# Substitutions in a minibinder against IsdG

The starting design is an 89-residue helical minibinder that lays its first helix across helices and strands of IsdG, a heme-degrading monooxygenase from Listeriaceae.

Target: MIIVTNTIRIEPGFGERVIAQFTDGNASKNIADVEGFLGFELWHNQSAEEYEEVVVTSRWESDEAQKNWVKSKQFKEAHGRTKDTRHQKEQREGIISSSIDRYNVVHEQLPL

Starting design: SDLEMDIFFVLQKLSVMSADELRAVADRMGVDYEALARRSSDGTRIAEMLFASVNRKLAIERGENPKYFSARNVSELKDAVLEVDEEFQ

Predicted structure:
């Protein structure tokens, strides 16, 4: 079992906009029945003054399951194509950085 | 805005690409893949550096602030990623 994280650093005050992009219903439905998918969470940290953090997490049965999802037609159709007119939006403040980490879950204790 | 989702899409795709696929994206975007690969042997770290390098390069060429992402620049990288993905099927 693995966890994949996308850690997004955001200018203070823009965190809710970022969260909304990931909670809108079609994105959630598109992942829900993917083979090997085990769960999806967003974590929000506003404790720092210089930035907010949103962590987009997903749990997968295997590394292969997550990679197969990213390579899938479903992933591409949900996230891939935009109309050309959308390419010409102004540069926007709000997103400072984005990074990805991959974790093997080596131990888990669940409640009774 | 689509920008946040495009950043997510692009970074996710790059993070699962092979060295040959990452090199092809770098070539299309005018970034030196071998310079990135000398700094790390980890495909995920190379993917992050490639994403950052492309965004910085395009912002500078266009007189934009390289600290921030723009929808135009990210979408052009997204198109290159999609083309390479199709090429390597």
């Amino acid at each position: 079992m693995i966890i994949v994280t996308n850690t997004i650093r955001i200018e203070p005050g823009f965190g809710e906009r970022v969260i909304a992009q990931f909670t809108d219903g079609n994105a959630s439905k598109n992942i829900a029945d993917v083979e090997g998918f085990l769960g999806f969470e967003l974590w929000h940290n506003q404790s720092a003054e210089e930035y907010e953090e949103v962590v987009v997490t997903s749990r997968w049965e295997s590394d292969e399951a997550q990679k197969n999802w990213v390579k899938s037609k479903q992933f591409k159709e949900a996230h891939g194509r935009t109309k050309d007119t959308r390419h010409q939006k102004e540069q926007r403040e709000g997103i400072i950085s984005s990074s990805i980490d991959r974790y093997n879950v080596v131990h888990e204790q669940l409640p009774l | 805005s689509d920008l946040e989702m495009d950043i997510f899409f692009v970074l996710q795709k790059l993070s699962v690409m092979s060295a040959d696929e990452l090199r092809a994206v770098a070539d299309r975007m005018g970034v030196d893949y071998e310079a990135l690969a000398r700094r790390s042997s980890d495909g995920t770290r190379i993917a992050e550096m490639l994403f950052a390098s492309v965004n910085r390069k395009l912002a500078i060429e266009r007189g934009e602030n390289p600290k921030y992402f723009s929808a135009r620049n990210v979408s052009e990288l997204k198109d290159a990623v999609l083309e390479v993905d199709e090429e390597f099927q």

Binder helix 1 sets F8 among the target's F22, V56 and W69. Helix 4 meets the target strand around I100, the following loop runs beside target I95, and helix 5 reaches target K76.

All structures and outcomes here are computed rather than measured, from how a structure prediction model rates each variant's interface. Each design is compared with the template, the best design so far, initially the starting one. Substitutions always name binder residues.

## F8A + R45Y

F8 nestles against target N6, F22, V56 and W69, while R45 bonds to target D101 and the I100 backbone. What happens with alanine and tyrosine in their places?

Prediction: This design is expected to be a weaker binder. A8 keeps only F22, and Y45 has no steady partner. Either loss could be responsible.

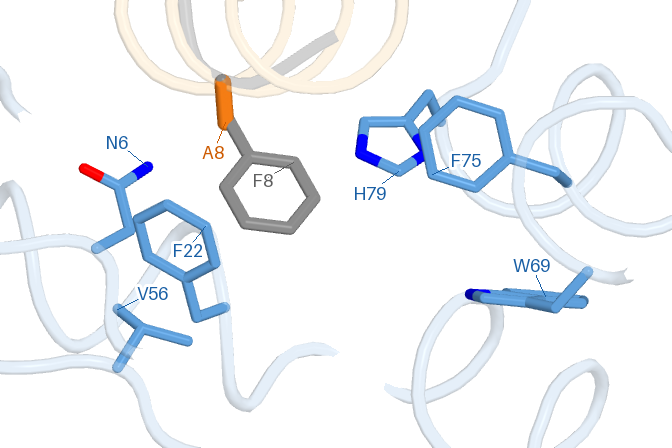
F8A, with the old side chain gray, the new one orange, and target residues including F22 and W69 blue. The close-ups each come from a single predicted structure, whose polar contacts are dashed; some don't hold up in repeat predictions, and the text doesn't count them.

## I7Y

I7 rests against target I95. How does a tyrosine fare there?

Prediction: The substitution is computed to be unfavorable. Y7 keeps I95 and hydrogen-bonds to the target's S98 backbone, but binder E4, F8 and L11 each lose contact with a neighbor. The bulkier ring may unseat the helix.

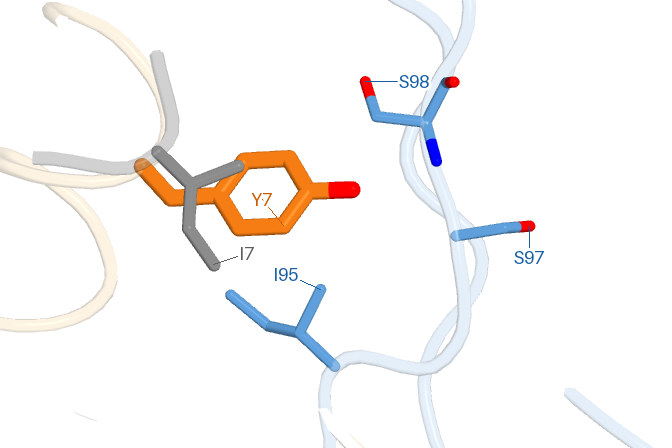
I7Y beside target I95, S97 and S98.

## S1L + D85Q

The backbone of S1 hydrogen-bonds to target Q21, and D85 forms a salt bridge with target K76. What follows from replacing both?

Prediction: Binding is expected to stay about level. Both links go, but L1 meets target R81 and binder D2 takes up Q21, perhaps compensating.

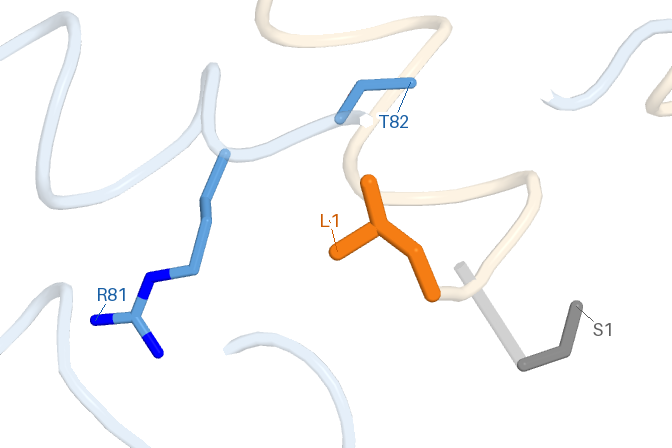
S1L near target R81 and T82, with the old binder overlaid on the new pose.

## I7Y + K67Y

I7 touches target I95, and binder K67 pairs with target E11. What if both become tyrosine?

Prediction: The pair is expected to hurt. Y7 again bonds to the target's S98 backbone, Y67 trades its salt bridge for target I96, and binder Y68 loses its hydrogen bond to E11. Since I7Y is unfavorable alone, it probably contributes.

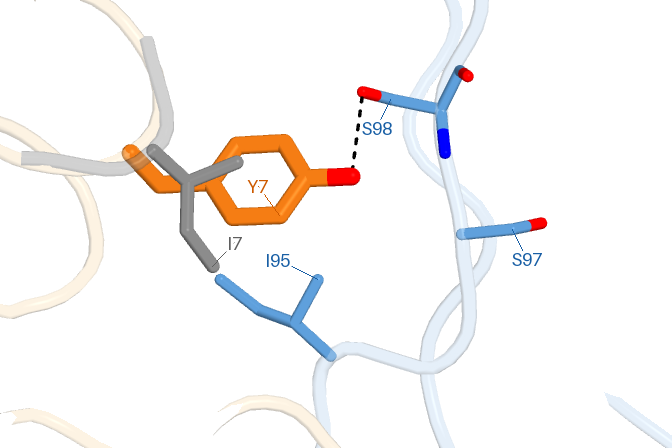
I7Y in this pair, with target I95, S97 and S98.

## Q12I

Q12 hydrogen-bonds to target Q66 and touches F75 and I100. What does a nonpolar side chain do here?

Prediction: It is computed to be neutral. I12 lies against target V70, F75 and I100, where hydrophobic contact may offset the missing bond.

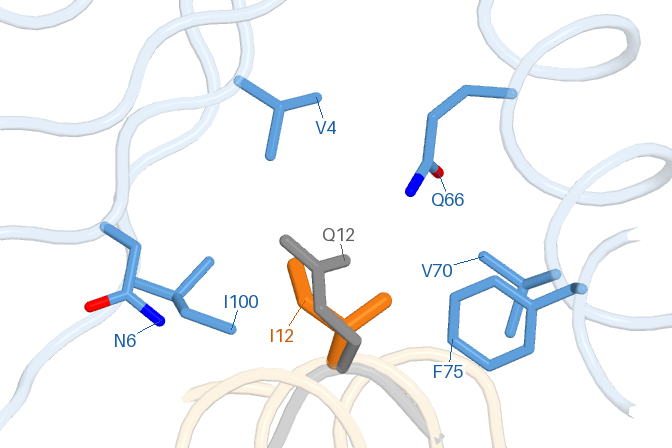
Q12I among target Q66, V70, F75 and I100.

## N65H + K78M

The N65 backbone bonds to target Q91, and K78 bonds to the target's H79 backbone. How do histidine and methionine compare?

Prediction: Little change is expected. H65 disengages, while M78 leans on target H79 and R81. A new hydrogen bond from binder S75 to R81 may balance the losses.

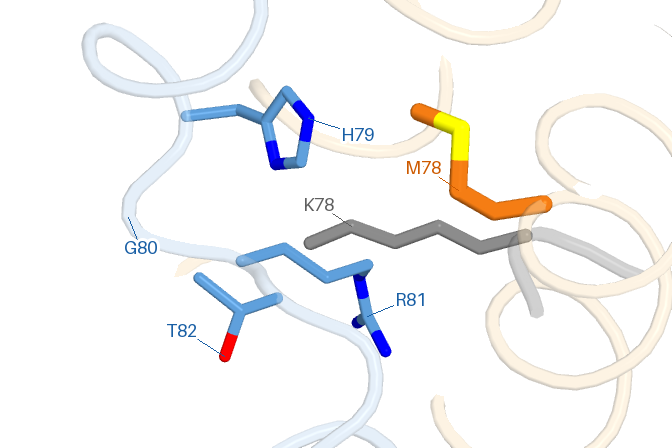
K78M alongside target H79, G80 and R81.

## E48P + E86L

E48 touches target S99 and bonds to the I100 backbone, whereas E86 has no steady partner. What do proline and leucine bring?

Prediction: The design is expected to bind about as well. Neither new residue holds the target, and binder I7 and T44 lose contacts too. The contacts do not explain this tolerance.

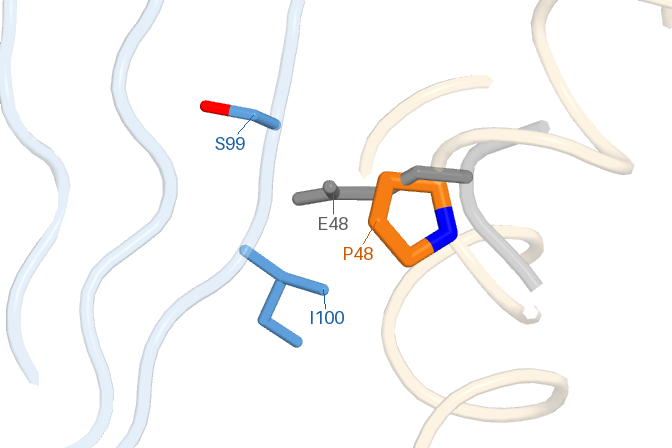
E48P next to target S99 and I100.

## D2S + F8N

D2 only grazes target Q21, while F8 sits against target N6, F22, V56 and W69. What comes of making both small and polar?

Prediction: The pair is computed to be neutral. S2 stays peripheral, and N8 keeps F22 while hydrogen-bonding to N6. That bond, which alanine's side chain cannot make, may stand in for the ring's packing.

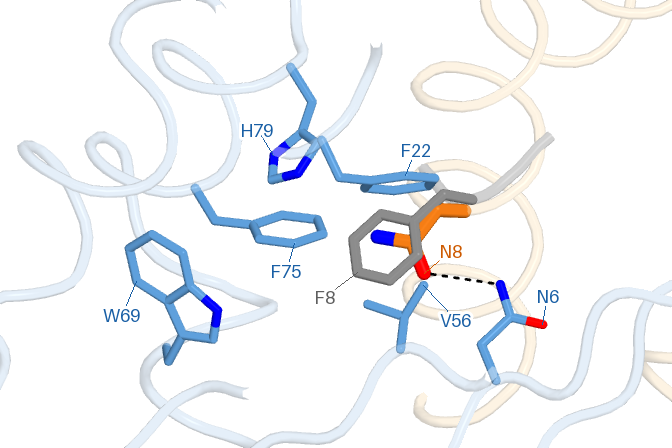
F8N among target N6, F22, V56 and W69.

## K78L

K78 touches target G80 and bonds to the H79 backbone. Where does a leucine leave the design?

Prediction: Modelled binding hardly moves. L78 rests on H79 without the bond, suggesting that the lysine's amine is dispensable.

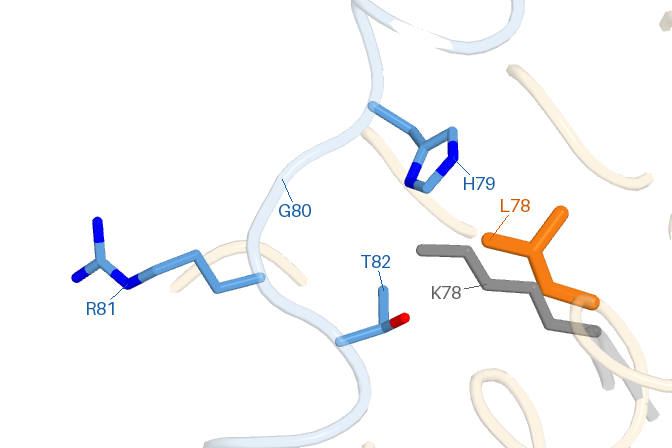
K78L near target H79 and G80.

## V16Q + Y68K

V16 contacts target K67, V70 and K71, and Y68 engages target E11, Q91 and E93. What if both become more polar?

Prediction: This is expected neither to help nor to hurt. Q16 hydrogen-bonds to target Q66, and K68 gives up E11 for a salt bridge with E93, apparently an even exchange.

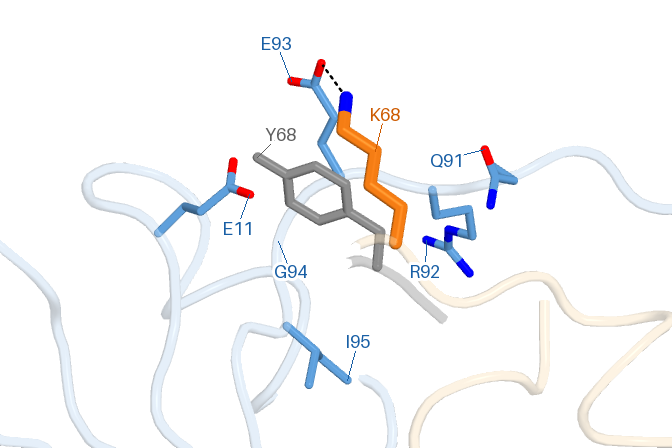
Y68K with target E11, Q91 and E93.

## E48I + L82V

E48 bonds to the target's I100 backbone, and L82 lies against target K76 and G80. How do two beta-branched residues fare?

Prediction: The result is computed to be about equal, so the starting design remains the template. I48 touches I100 and V82 loses steady contact, suggesting that L82 contributes little.

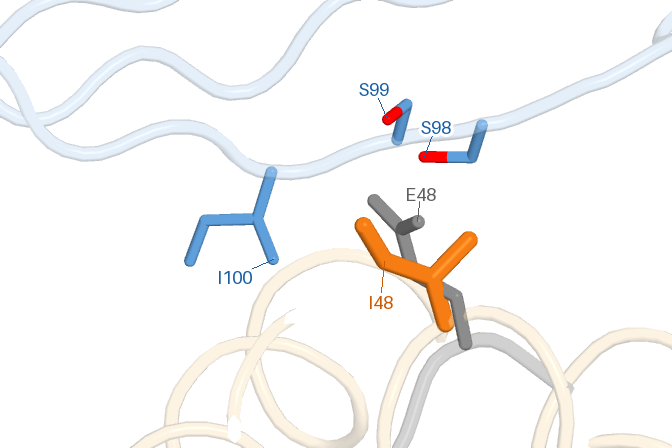
E48I facing target S98, S99 and I100.

## M5F + F69I

M5 touches target Q21 and F22, while F69 covers target I95, I96 and S97. What happens when one gains a ring and the other loses one?

Prediction: This design is expected to be a stronger binder and becomes the template. F5 meets target F22 and H79. I69 keeps its neighbors and adds a backbone-to-backbone hydrogen bond with I95. Isoleucine's preference for extended backbones may encourage that pairing, though neither substitution is isolated.

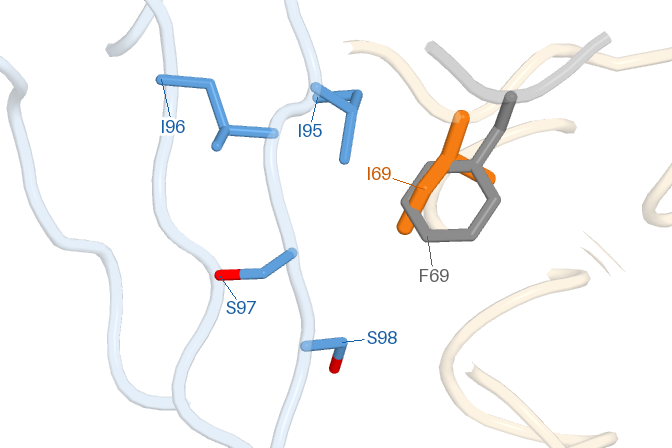
F69I along target I95, I96 and S97.

## D6L + Q12D

D6 has no steady partner, and Q12 now engages target Q66, V70, F75 and I100. What do leucine and aspartate change?

Prediction: No real shift in binding is expected. L6 stays uninvolved, and D12 keeps V70 while bonding to target N6. One polar partner seems able to replace another.

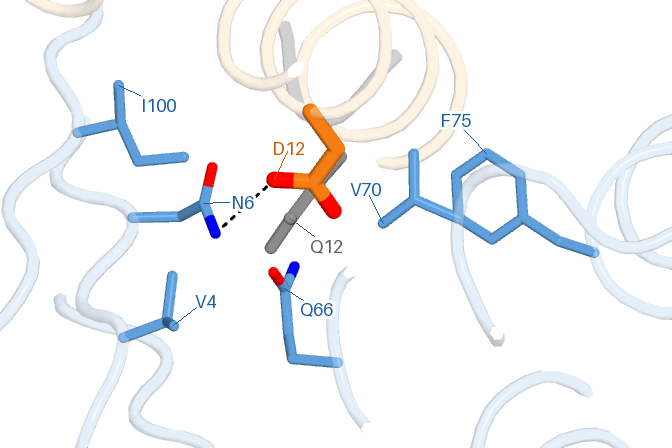
Q12D near target N6, Q66 and V70.

## E48N

E48 touches target S99 and I100, bonds to the latter's backbone, and in this template lies near target D101. How does an amide compare with the acid?

Prediction: E48N is computed to be favorable and joins the template. N48 keeps the packing and the bond, probably while relieving repulsion from D101. Proline and isoleucine also removed the charge, but they lost the bond, and their template lacked this close approach.

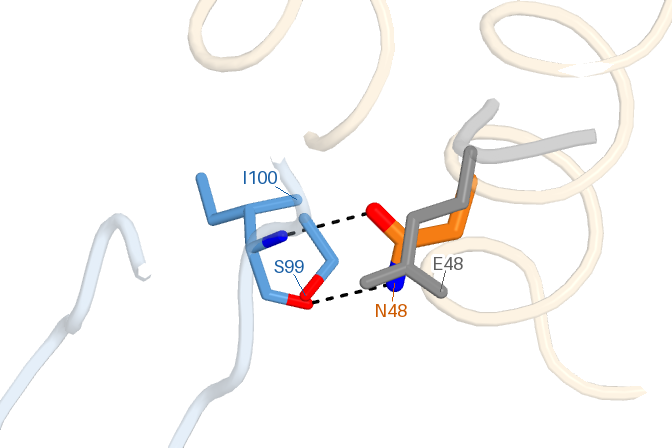
E48N against target S99 and I100.

## K13D + R72Y

K13 lies across target V70 and F75, and R72 touches target R86. What follows when both positive charges go?

Prediction: The design is expected to match the template. Y72 stays on R86, and D13 forms a salt bridge with target K76 as binder E86 loses its own, so the changes may cancel.

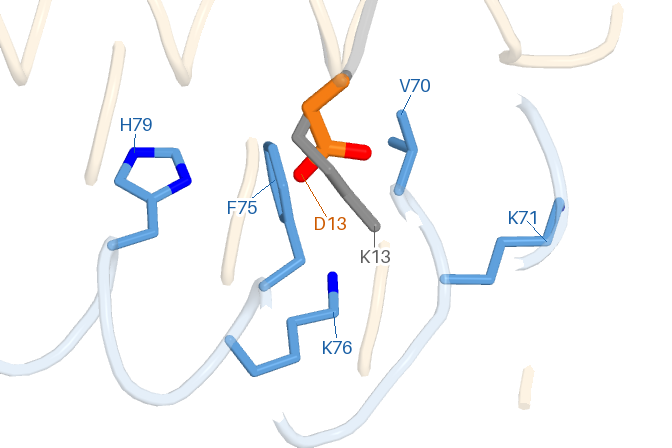
K13D with target V70, F75 and K76.

## D2E

D2 touches target T85. What does a longer acid do?

Prediction: It is computed to be neutral. E2 merely brushes target Q21 and T85, probably too loosely to matter.

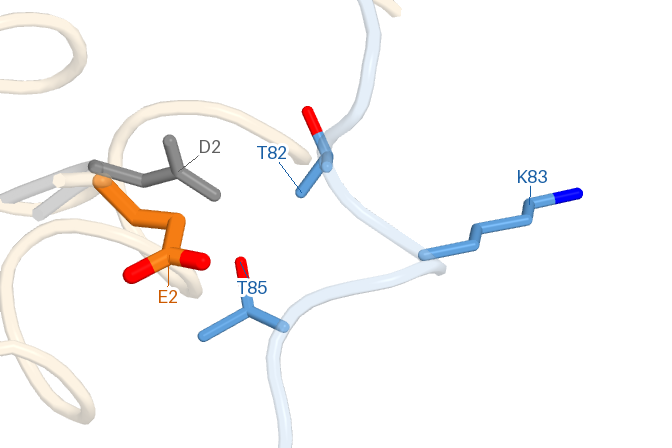
D2E near target T82, K83 and T85.

## E4A + F5M

E4 contacts target V18, Q21 and F22, and F5 now shares Q21 and F22. What if the first shrinks and the second returns to methionine?

Prediction: The pair is expected to help, and both are carried forward. A4 keeps V18 and F22, M5 meets target F22 and H79, and the backbones of binder L3, A4 and M5 bond to Q21. A smaller residue may let Q21 cap the helix's first turn, but the two effects are not separated.

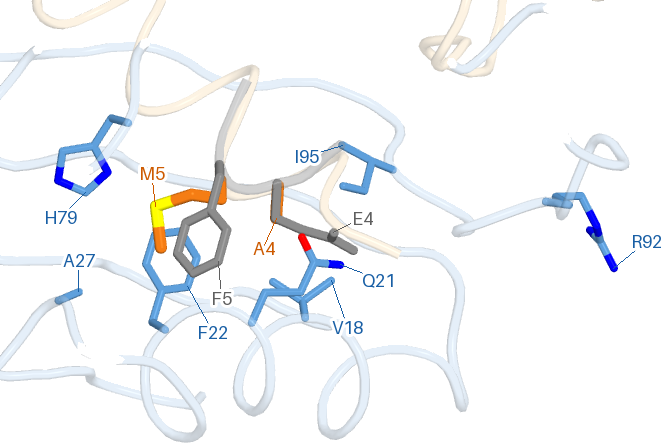
E4A + F5M among target V18, Q21, F22 and H79.

## S1Q

S1 now hydrogen-bonds to target E93 and, through its backbone, to Q21. How does glutamine fare?

Prediction: Binding is expected to be much the same, and the template stands. Q1 shifts to target T82 and T85, suggesting an adaptable chain end.

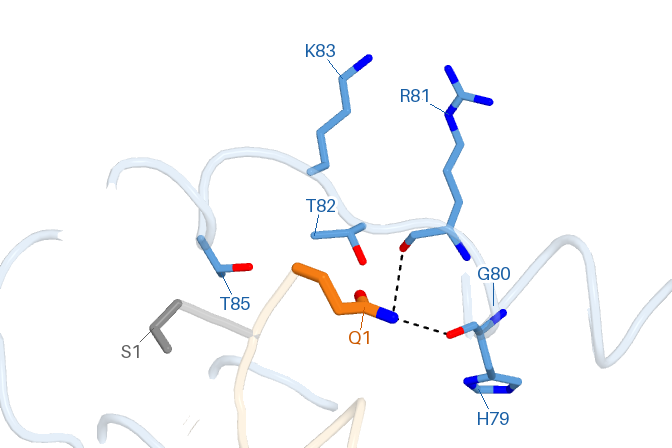
S1Q near target T82 and T85, with the old binder overlaid on the new pose.

## E4A + E48N + F69I

The best design carries these three substitutions. It is expected to be a far stronger binder than the start, and its interface is predicted with confidence.

Final design: SDLAMDIFFVLQKLSVMSADELRAVADRMGVDYEALARRSSDGTRIANMLFASVNRKLAIERGENPKYISARNVSELKDAVLEVDEEFQ

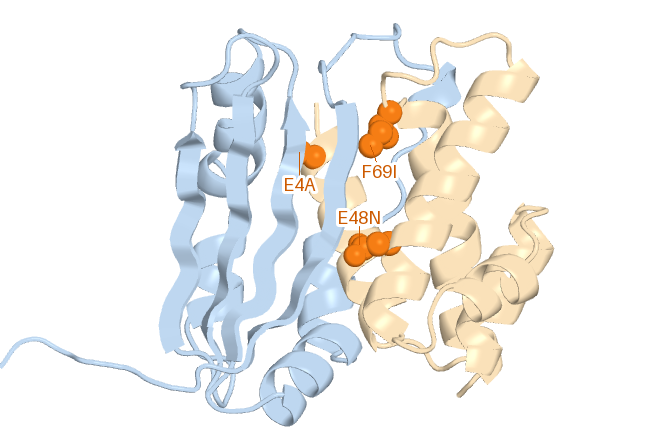
The final complex, with the target pale blue, the binder pale orange, and the side chains from E4A + E48N + F69I as orange spheres.

What, then, does IsdG want from a binder? The predictions favor a largely hydrophobic helix 1, with M5, F8, F9, L11 and V16 covering target F22, V70, F75 and I100. They prefer a small residue at binder position 4, together with methionine at 5, where target Q21 meets the backbone. Along the target's I95 to D101 stretch, they favor backbone hydrogen bonds, from a neutral amide at binder position 48 and probably from the main chain of a beta-branched residue at 69.

Binder positions 1, 2, 12 and 78 tolerate varied side chains. The predictions argue against tyrosine at 7, an acid at 48 close to target D101, and stripping position 8 to alanine while also giving up the binder's R45.